The target was a DUF1259 domain-containing protein from Clostridium.

Target sequence: MCVGFASILGSNILVNQNGVCVVGFIRNLNVEILGRRTRSPLSIGSRFSYENPDRNGRTLNLGEVVLLQNEVNDFVSALRRCGIIVTSINSRWLFDDPRLVYVNFESIDCPLDFARKVAQALRTIRC

Starting minibinder sequence: GSEEKRERANKEALKNAAEALKKALSKDPKIKIDSKYYAAKAVAIVEEYPKAVPLSIKKQLGAFAKKNHSKKMANLWLKVLGLN

Folding the sequences together gives this model.
Amino acid sequence: MCVGFASILGSNILVNQNGVCVVGFIRNLNVEILGRRTRSPLSIGSRFSYENPDRNGRTLNLGEVVLLQNEVNDFVSALRRCGIIVTSINSRWLFDDPRLVYVNFESIDCPLDFARKVAQALRTIRC
Amino acid sequence: GSEEKRERANKEALKNAAEALKKALSKDPKIKIDSKYYAAKAVAIVEEYPKAVPLSIKKQLGAFAKKNHSKKMANLWLKVLGLN
Repeated sequence: MCVGFASILGSNILVNQNGVCVVGFIRNLNVEILGRRTRSPLSIGSRFSYENPDRNGRTLNLGEVVLLQNEVNDFVSALRRCGIIVTSINSRWLFDDPRLVYVNFESIDCPLDFARKVAQALRTIRC
Repeated sequence: GSEEKRERANKEALKNAAEALKKALSKDPKIKIDSKYYAAKAVAIVEEYPKAVPLSIKKQLGAFAKKNHSKKMANLWLKVLGLN
């Protein structure tokens, strides 16, 4: 299950333990914070998880995707077309360049179906 | 009952994976996502019911993994498939 979740989301497995699967990827963005180049997953990382399956195999699914400002509306619209609940849209760093925006989202769904829907939404991100 | 329904769903998922794997070389991004989705569903069946999945399908899933993933991820797939 977790290897397939990671595969669909183009991600590495970060946690696969105690009924929790967490996967993530780093975007190849050229970003500075306080004038310093950053490659940290804290800045340019996106993460997705599933846990706590019900009798029908539906899990609690969570996601966070880092975006440039001009990518936000199309990504959010794609998530909403799939019925995924968007929970926050926010900046995180005071002195980032370019400006980073984080979109958080959640659903109750079969985890591979959630992954497929998010992967479709990630197609809005070309660069 | 419920076992029969599950076996039917598993057979359908394996059929869908076999069809999707034939299209694995597509350059269409939507088809690529669907191929990973159906392959992932088949791998999930292997994890839960390893004897219910033919060796030929396991080998096709292994080949798909090697072609479409990093070496580290492909090795995780091969381990789950029982191919290493």

All structures and effects on binding were computed, and none was measured in the laboratory.

The first mutant combined A40V and W77H. Binder Ala40 had rested against target Gly4, Ile8 and Leu112, while Trp77 had covered target Val3 and Ser7 and hydrogen-bonded to the Val3 backbone. The pair was predicted to diminish binding greatly, and no reliable complex emerged. Valine may have crowded a tight site, and histidine offered less packing surface than tryptophan.

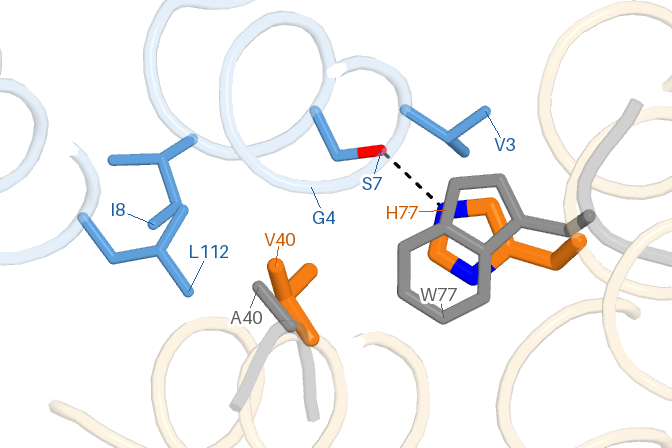
A40V and W77H near target Val3, Gly4, Ser7, Ile8 and Leu112, with old side chains gray, new ones orange and target residues blue. Dashes in these pictures mark polar contacts in a single prediction; the text follows the consensus of the predictions, so the two can differ.

Y37V and E47L replaced a tyrosine that had contacted target Ile8, Leu112, Asp113 and Arg116, hydrogen-bonding to Asp113, and a glutamate that had hydrogen-bonded to the target Met1 backbone. Predicted binding fell sharply, leaving the binder's placement uncertain. Neither new side chain could form hydrogen bonds, and valine was probably too short to span the tyrosine's site.

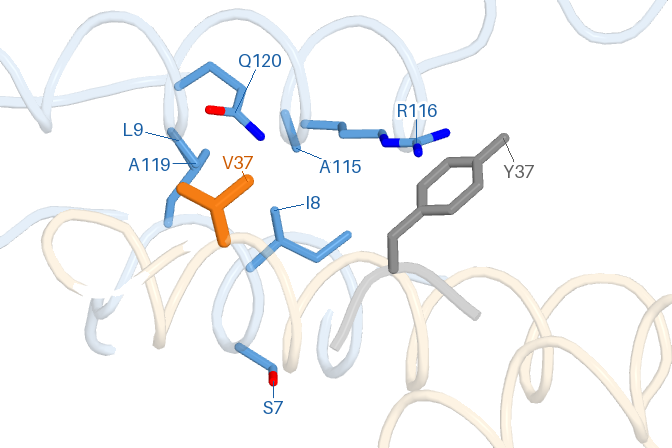
Y37V beside target Ile8, Ala115 and Arg116.

V43A, at a residue that had only grazed target Val3, was paired with E47Q, at the partner of target Met1. Together they were predicted to diminish binding severely, and the binding mode was unresolved. Glutamine could still form hydrogen bonds, so the lost charge or the smaller side chain at 43 may have mattered.

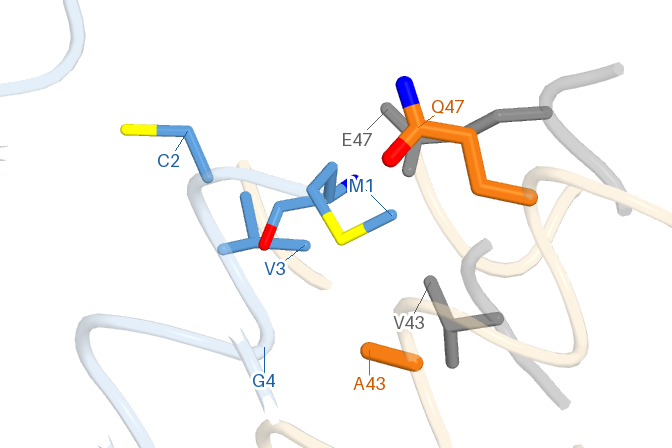
E47Q and V43A beside target Met1 through Gly4.

K30Y and L76F altered two peripheral residues: binder Lys30 had brushed target Gln120 and Arg123, and Leu76 had brushed target Val3 and Ile13. A large loss of binding was predicted, without a dependable pose. Such faint original contacts did not explain it, although the rings may have been hard to accommodate.

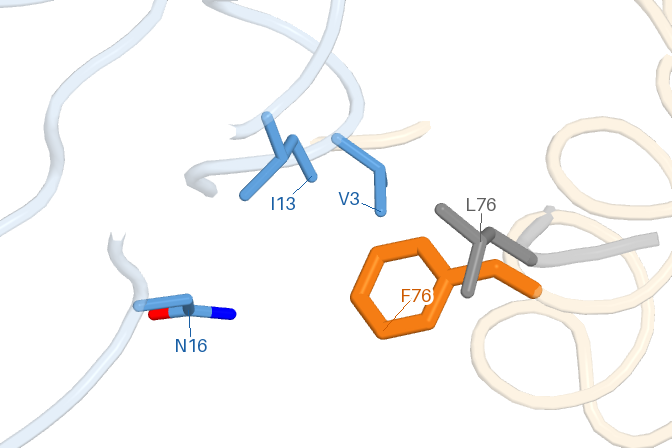
L76F near target Val3, Ile13 and Asn16.

The next mutant carried D34I and Y37F. Binder Asp34 had formed a salt bridge with target Arg116, near the hydrogen bond from Tyr37 to target Asp113. This combination was predicted to diminish binding. Phe37 kept the tyrosine's packing partners and Ile34 leaned on Arg116, but both polar interactions disappeared, suggesting that nonpolar contact alone served this charged patch less well.

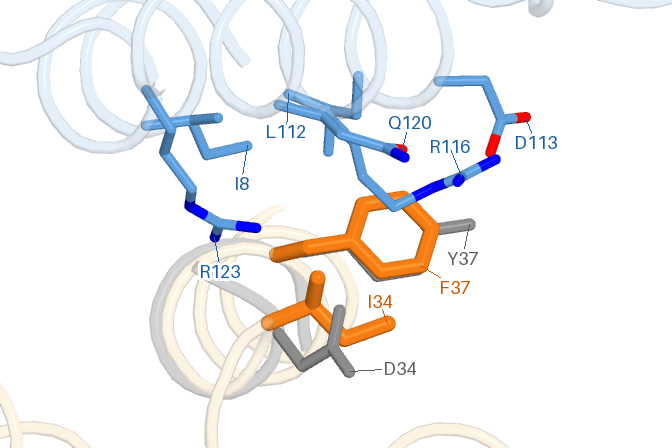
Y37F and D34I with target Ile8, Leu112, Asp113 and Arg116.

A44F and M73Y enlarged an alanine that had sat against target Met1 and a methionine that had skimmed target Val3, Ala6 and Ser11 through Ile13. Binding was predicted to drop steeply, and no trustworthy arrangement was found. Either ring might have held the binder's helices away from the target.

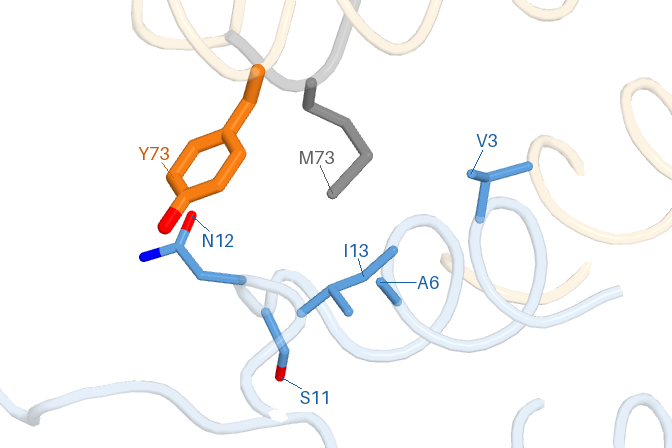
M73Y near target Val3, Ala6, Ser11, Asn12 and Ile13.

In the I33K and N75E mutant, the original isoleucine had lain against target Ala119, Gln120 and Arg123, whereas the asparagine had made no lasting target contact. Predicted binding was essentially unchanged, and the starting sequence remained the working design. Lys33 lost the packing but hydrogen-bonded to Arg123 through its own backbone, and Glu75 made no steady contact. Position 33 therefore appeared not to require a hydrophobic side chain.

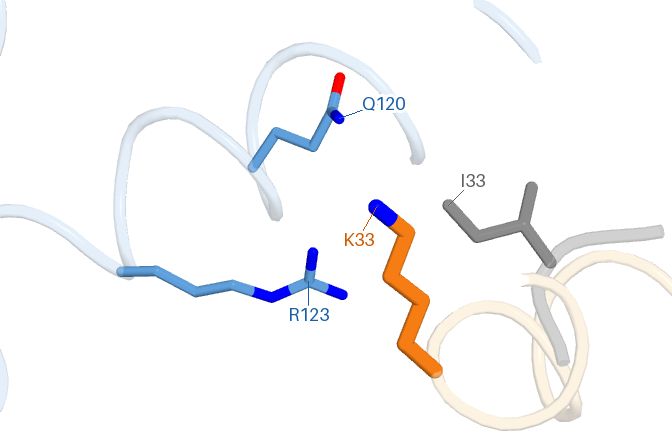
I33K beside target Gln120 and Arg123.

V43N was combined with L76F, changing two residues that had lightly touched target Val3, with Leu76 also near target Ile13. These replacements were predicted to diminish binding greatly and gave no credible complex. A polar amide at 43 may have suited Val3 poorly, though Phe76, shared with an earlier unfavorable mutant, was equally suspect.

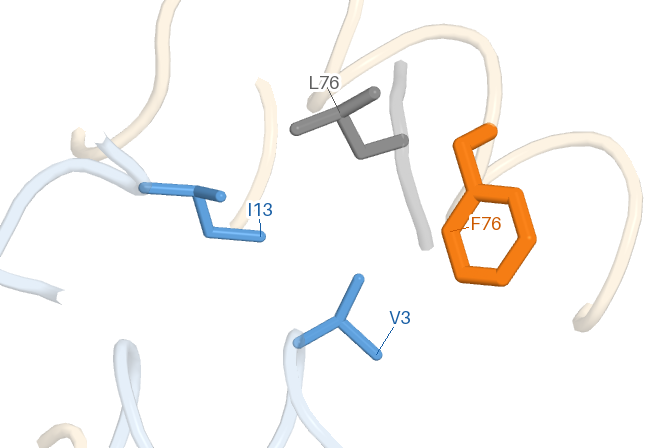
L76F beside target Val3 and Ile13.

M73R and W77I replaced the methionine that had skirted target Val3, Ala6 and the Ser11 loop, and the tryptophan that had covered Val3 and Ser7. The prediction was for much weaker binding, with no well-defined pose. Isoleucine lacked the indole's breadth and hydrogen-bond donor, while arginine may have brought a charge into largely uncharged surroundings.

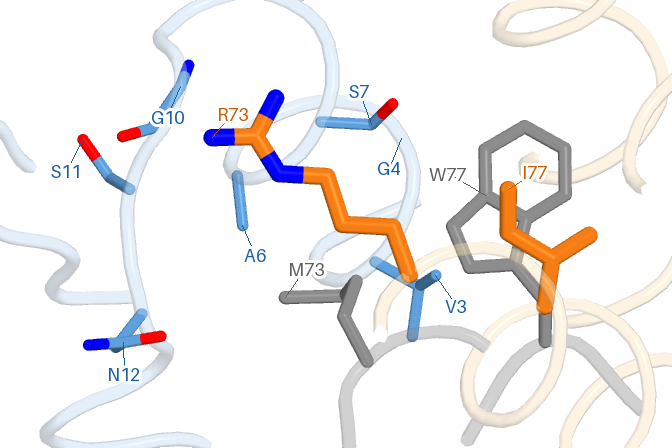
M73R and W77I near target Val3, Ala6, Ser7 and Ser11.

Y37F was next paired with A40G, at positions that had both contacted target Ile8 and Leu112, with Tyr37 also reaching Asp113 and Arg116, and Ala40 reaching Gly4. The mutant was predicted to diminish binding substantially. Phe37 retained only Ile8 and Arg116, and Gly40 scarcely reached Gly4 and Ile8. Because Phe37 had kept its packing alongside D34I, losing the alanine methyl group probably loosened this region.

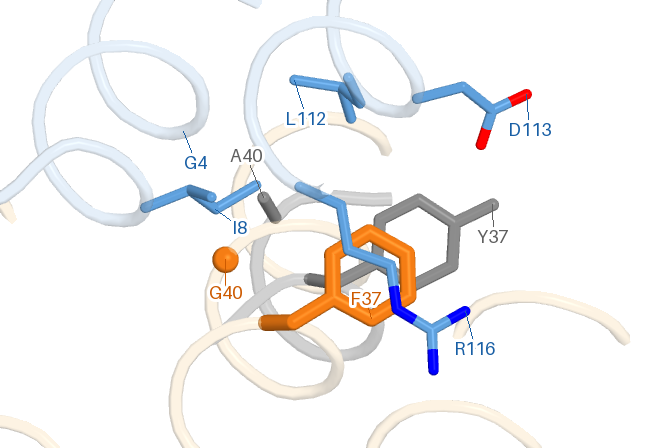
Y37F and A40G with target Gly4, Ile8, Leu112, Asp113 and Arg116.

I33A and E47R changed the binder residues that had packed against target Ala119, Gln120 and Arg123 and hydrogen-bonded to target Met1, respectively. Binding was predicted to weaken. Ala33 made only a backbone hydrogen bond to Arg123, Arg47 found no stable partner, and binder Ala44 lost Met1. Since Lys33 had shed the same packing with little effect, the charge reversal at 47 seemed the likelier cause.

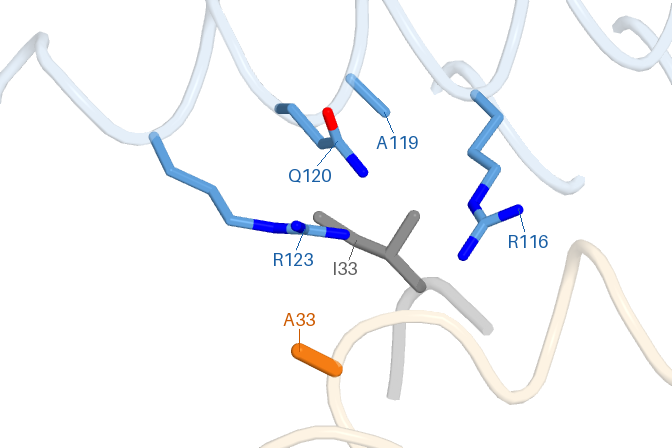
I33A near target Arg116, Ala119, Gln120 and Arg123.

Another mutant joined E47R, at the contact with the target Met1 backbone, to L76M, at the marginal contact with target Val3 and Ile13. A severe decline in binding was predicted, and the pose was indeterminate. Arginine could not accept a hydrogen bond as glutamate could, but the previous Arg47 mutant had fared less badly, so Met76 may have contributed.

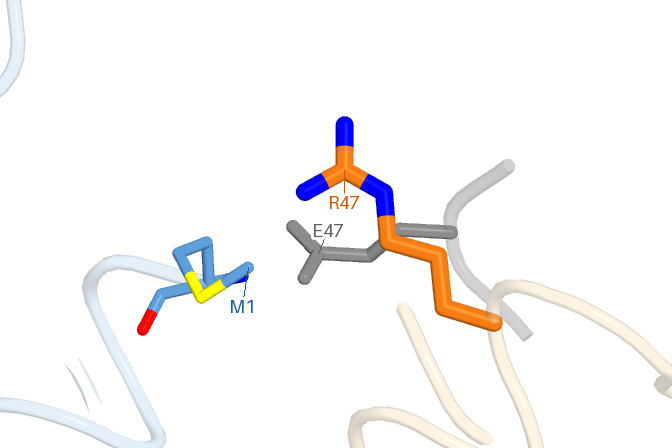
E47R beside target Met1.

K30H and K36P replaced one lysine at the fringe of target Gln120 and Arg123 and another that had leaned on target Ile8. They were predicted to diminish binding drastically, with no convincing placement. Proline plausibly distorted the binder's second helix, which supplied most of the interface.

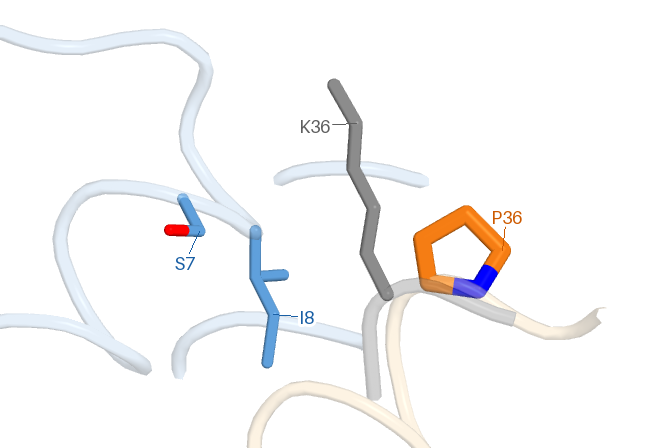
K36P near target Ser7 and Ile8.

I33E was tested with L76Q. Binder Ile33 had contacted target Ala119, Gln120 and Arg123, and Leu76 had grazed target Val3 and Ile13. The pair was predicted to boost binding and became the working design. Glu33 packed against Arg123 and formed a salt bridge with it, while Gln76 stayed peripheral. The charge pairing, unavailable to lysine or alanine, was the likelier source of the gain, although it was not tested alone.

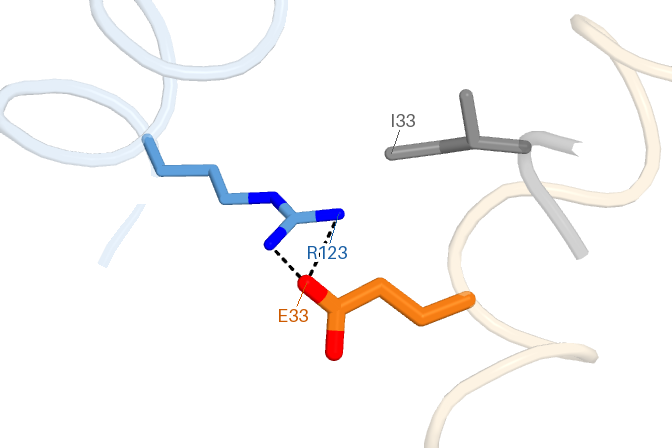
I33E beside target Arg123.

V43L and H69F were introduced into this working design. Binder Val43 had hardly reached target Val3, and His69, in a loop, had packed against and hydrogen-bonded to target Ser7. The replacements were predicted to boost binding further, and both were carried forward. Leu43 and Gln76 now packed against Val3, and Phe69 stayed against Ser7. Binder Trp77 traded its hydrogen bond to the Val3 backbone for one to Ser7. Closer enclosure of Val3, with Ser7 still paired, may have explained the gain.

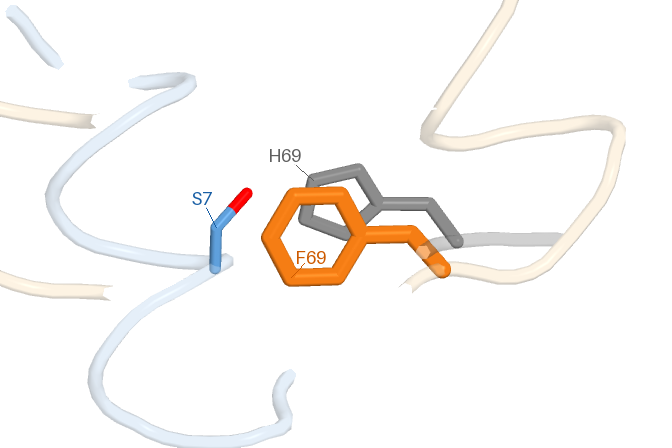
H69F beside target Ser7.

A40S and L43P then altered the alanine seated on target Gly4, Ile8 and Leu112 and the leucine newly packed against target Val3. Much poorer binding was predicted, and the complex could not be modelled reliably. Serine would have put a hydroxyl into a nonpolar site, and proline probably disrupted the helix.

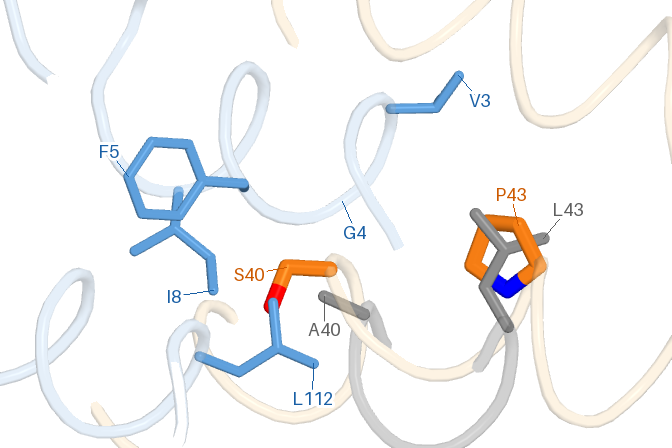
A40S and L43P near target Val3, Gly4, Ile8 and Leu112.

The best design overall carried I33E, V43L, H69F and L76Q. It was predicted to bind far better than the starting minibinder, with a confidently modelled interface.

Final sequence: GSEEKRERANKEALKNAAEALKKALSKDPKIKEDSKYYAAKALAIVEEYPKAVPLSIKKQLGAFAKKNFSKKMANQWLKVLGLN

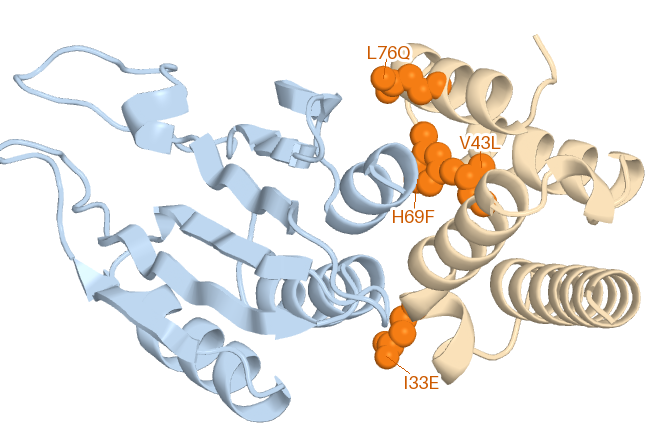
The final complex, with the target pale blue, the binder pale orange and the side chains that differed from the start as orange spheres.

Taken together, the predictions favored a binder that matched both the charged and the nonpolar parts of this target, although paired replacements left individual contributions uncertain. On the charged side, they favored Glu33 and Asp34 opposite target Arg123 and Arg116, and Tyr37 spanning target Ile8 and Leu112 with a hydrogen bond to Asp113. Toward the target's N-terminus, they favored small alanines at 40 and 44 and glutamate at 47 for the Met1 backbone. Target Val3 was best enclosed by Leu43, Gln76, Trp77 and Val80, with Phe69 and Trp77 against target Ser7.

The predictions disfavored mutants that put proline in the second helix, changed Ala40 or Glu47, shrank Trp77, or removed the polar groups at 34 and 37. They also disfavored those with bulky side chains at 44 or 73, or phenylalanine at 76.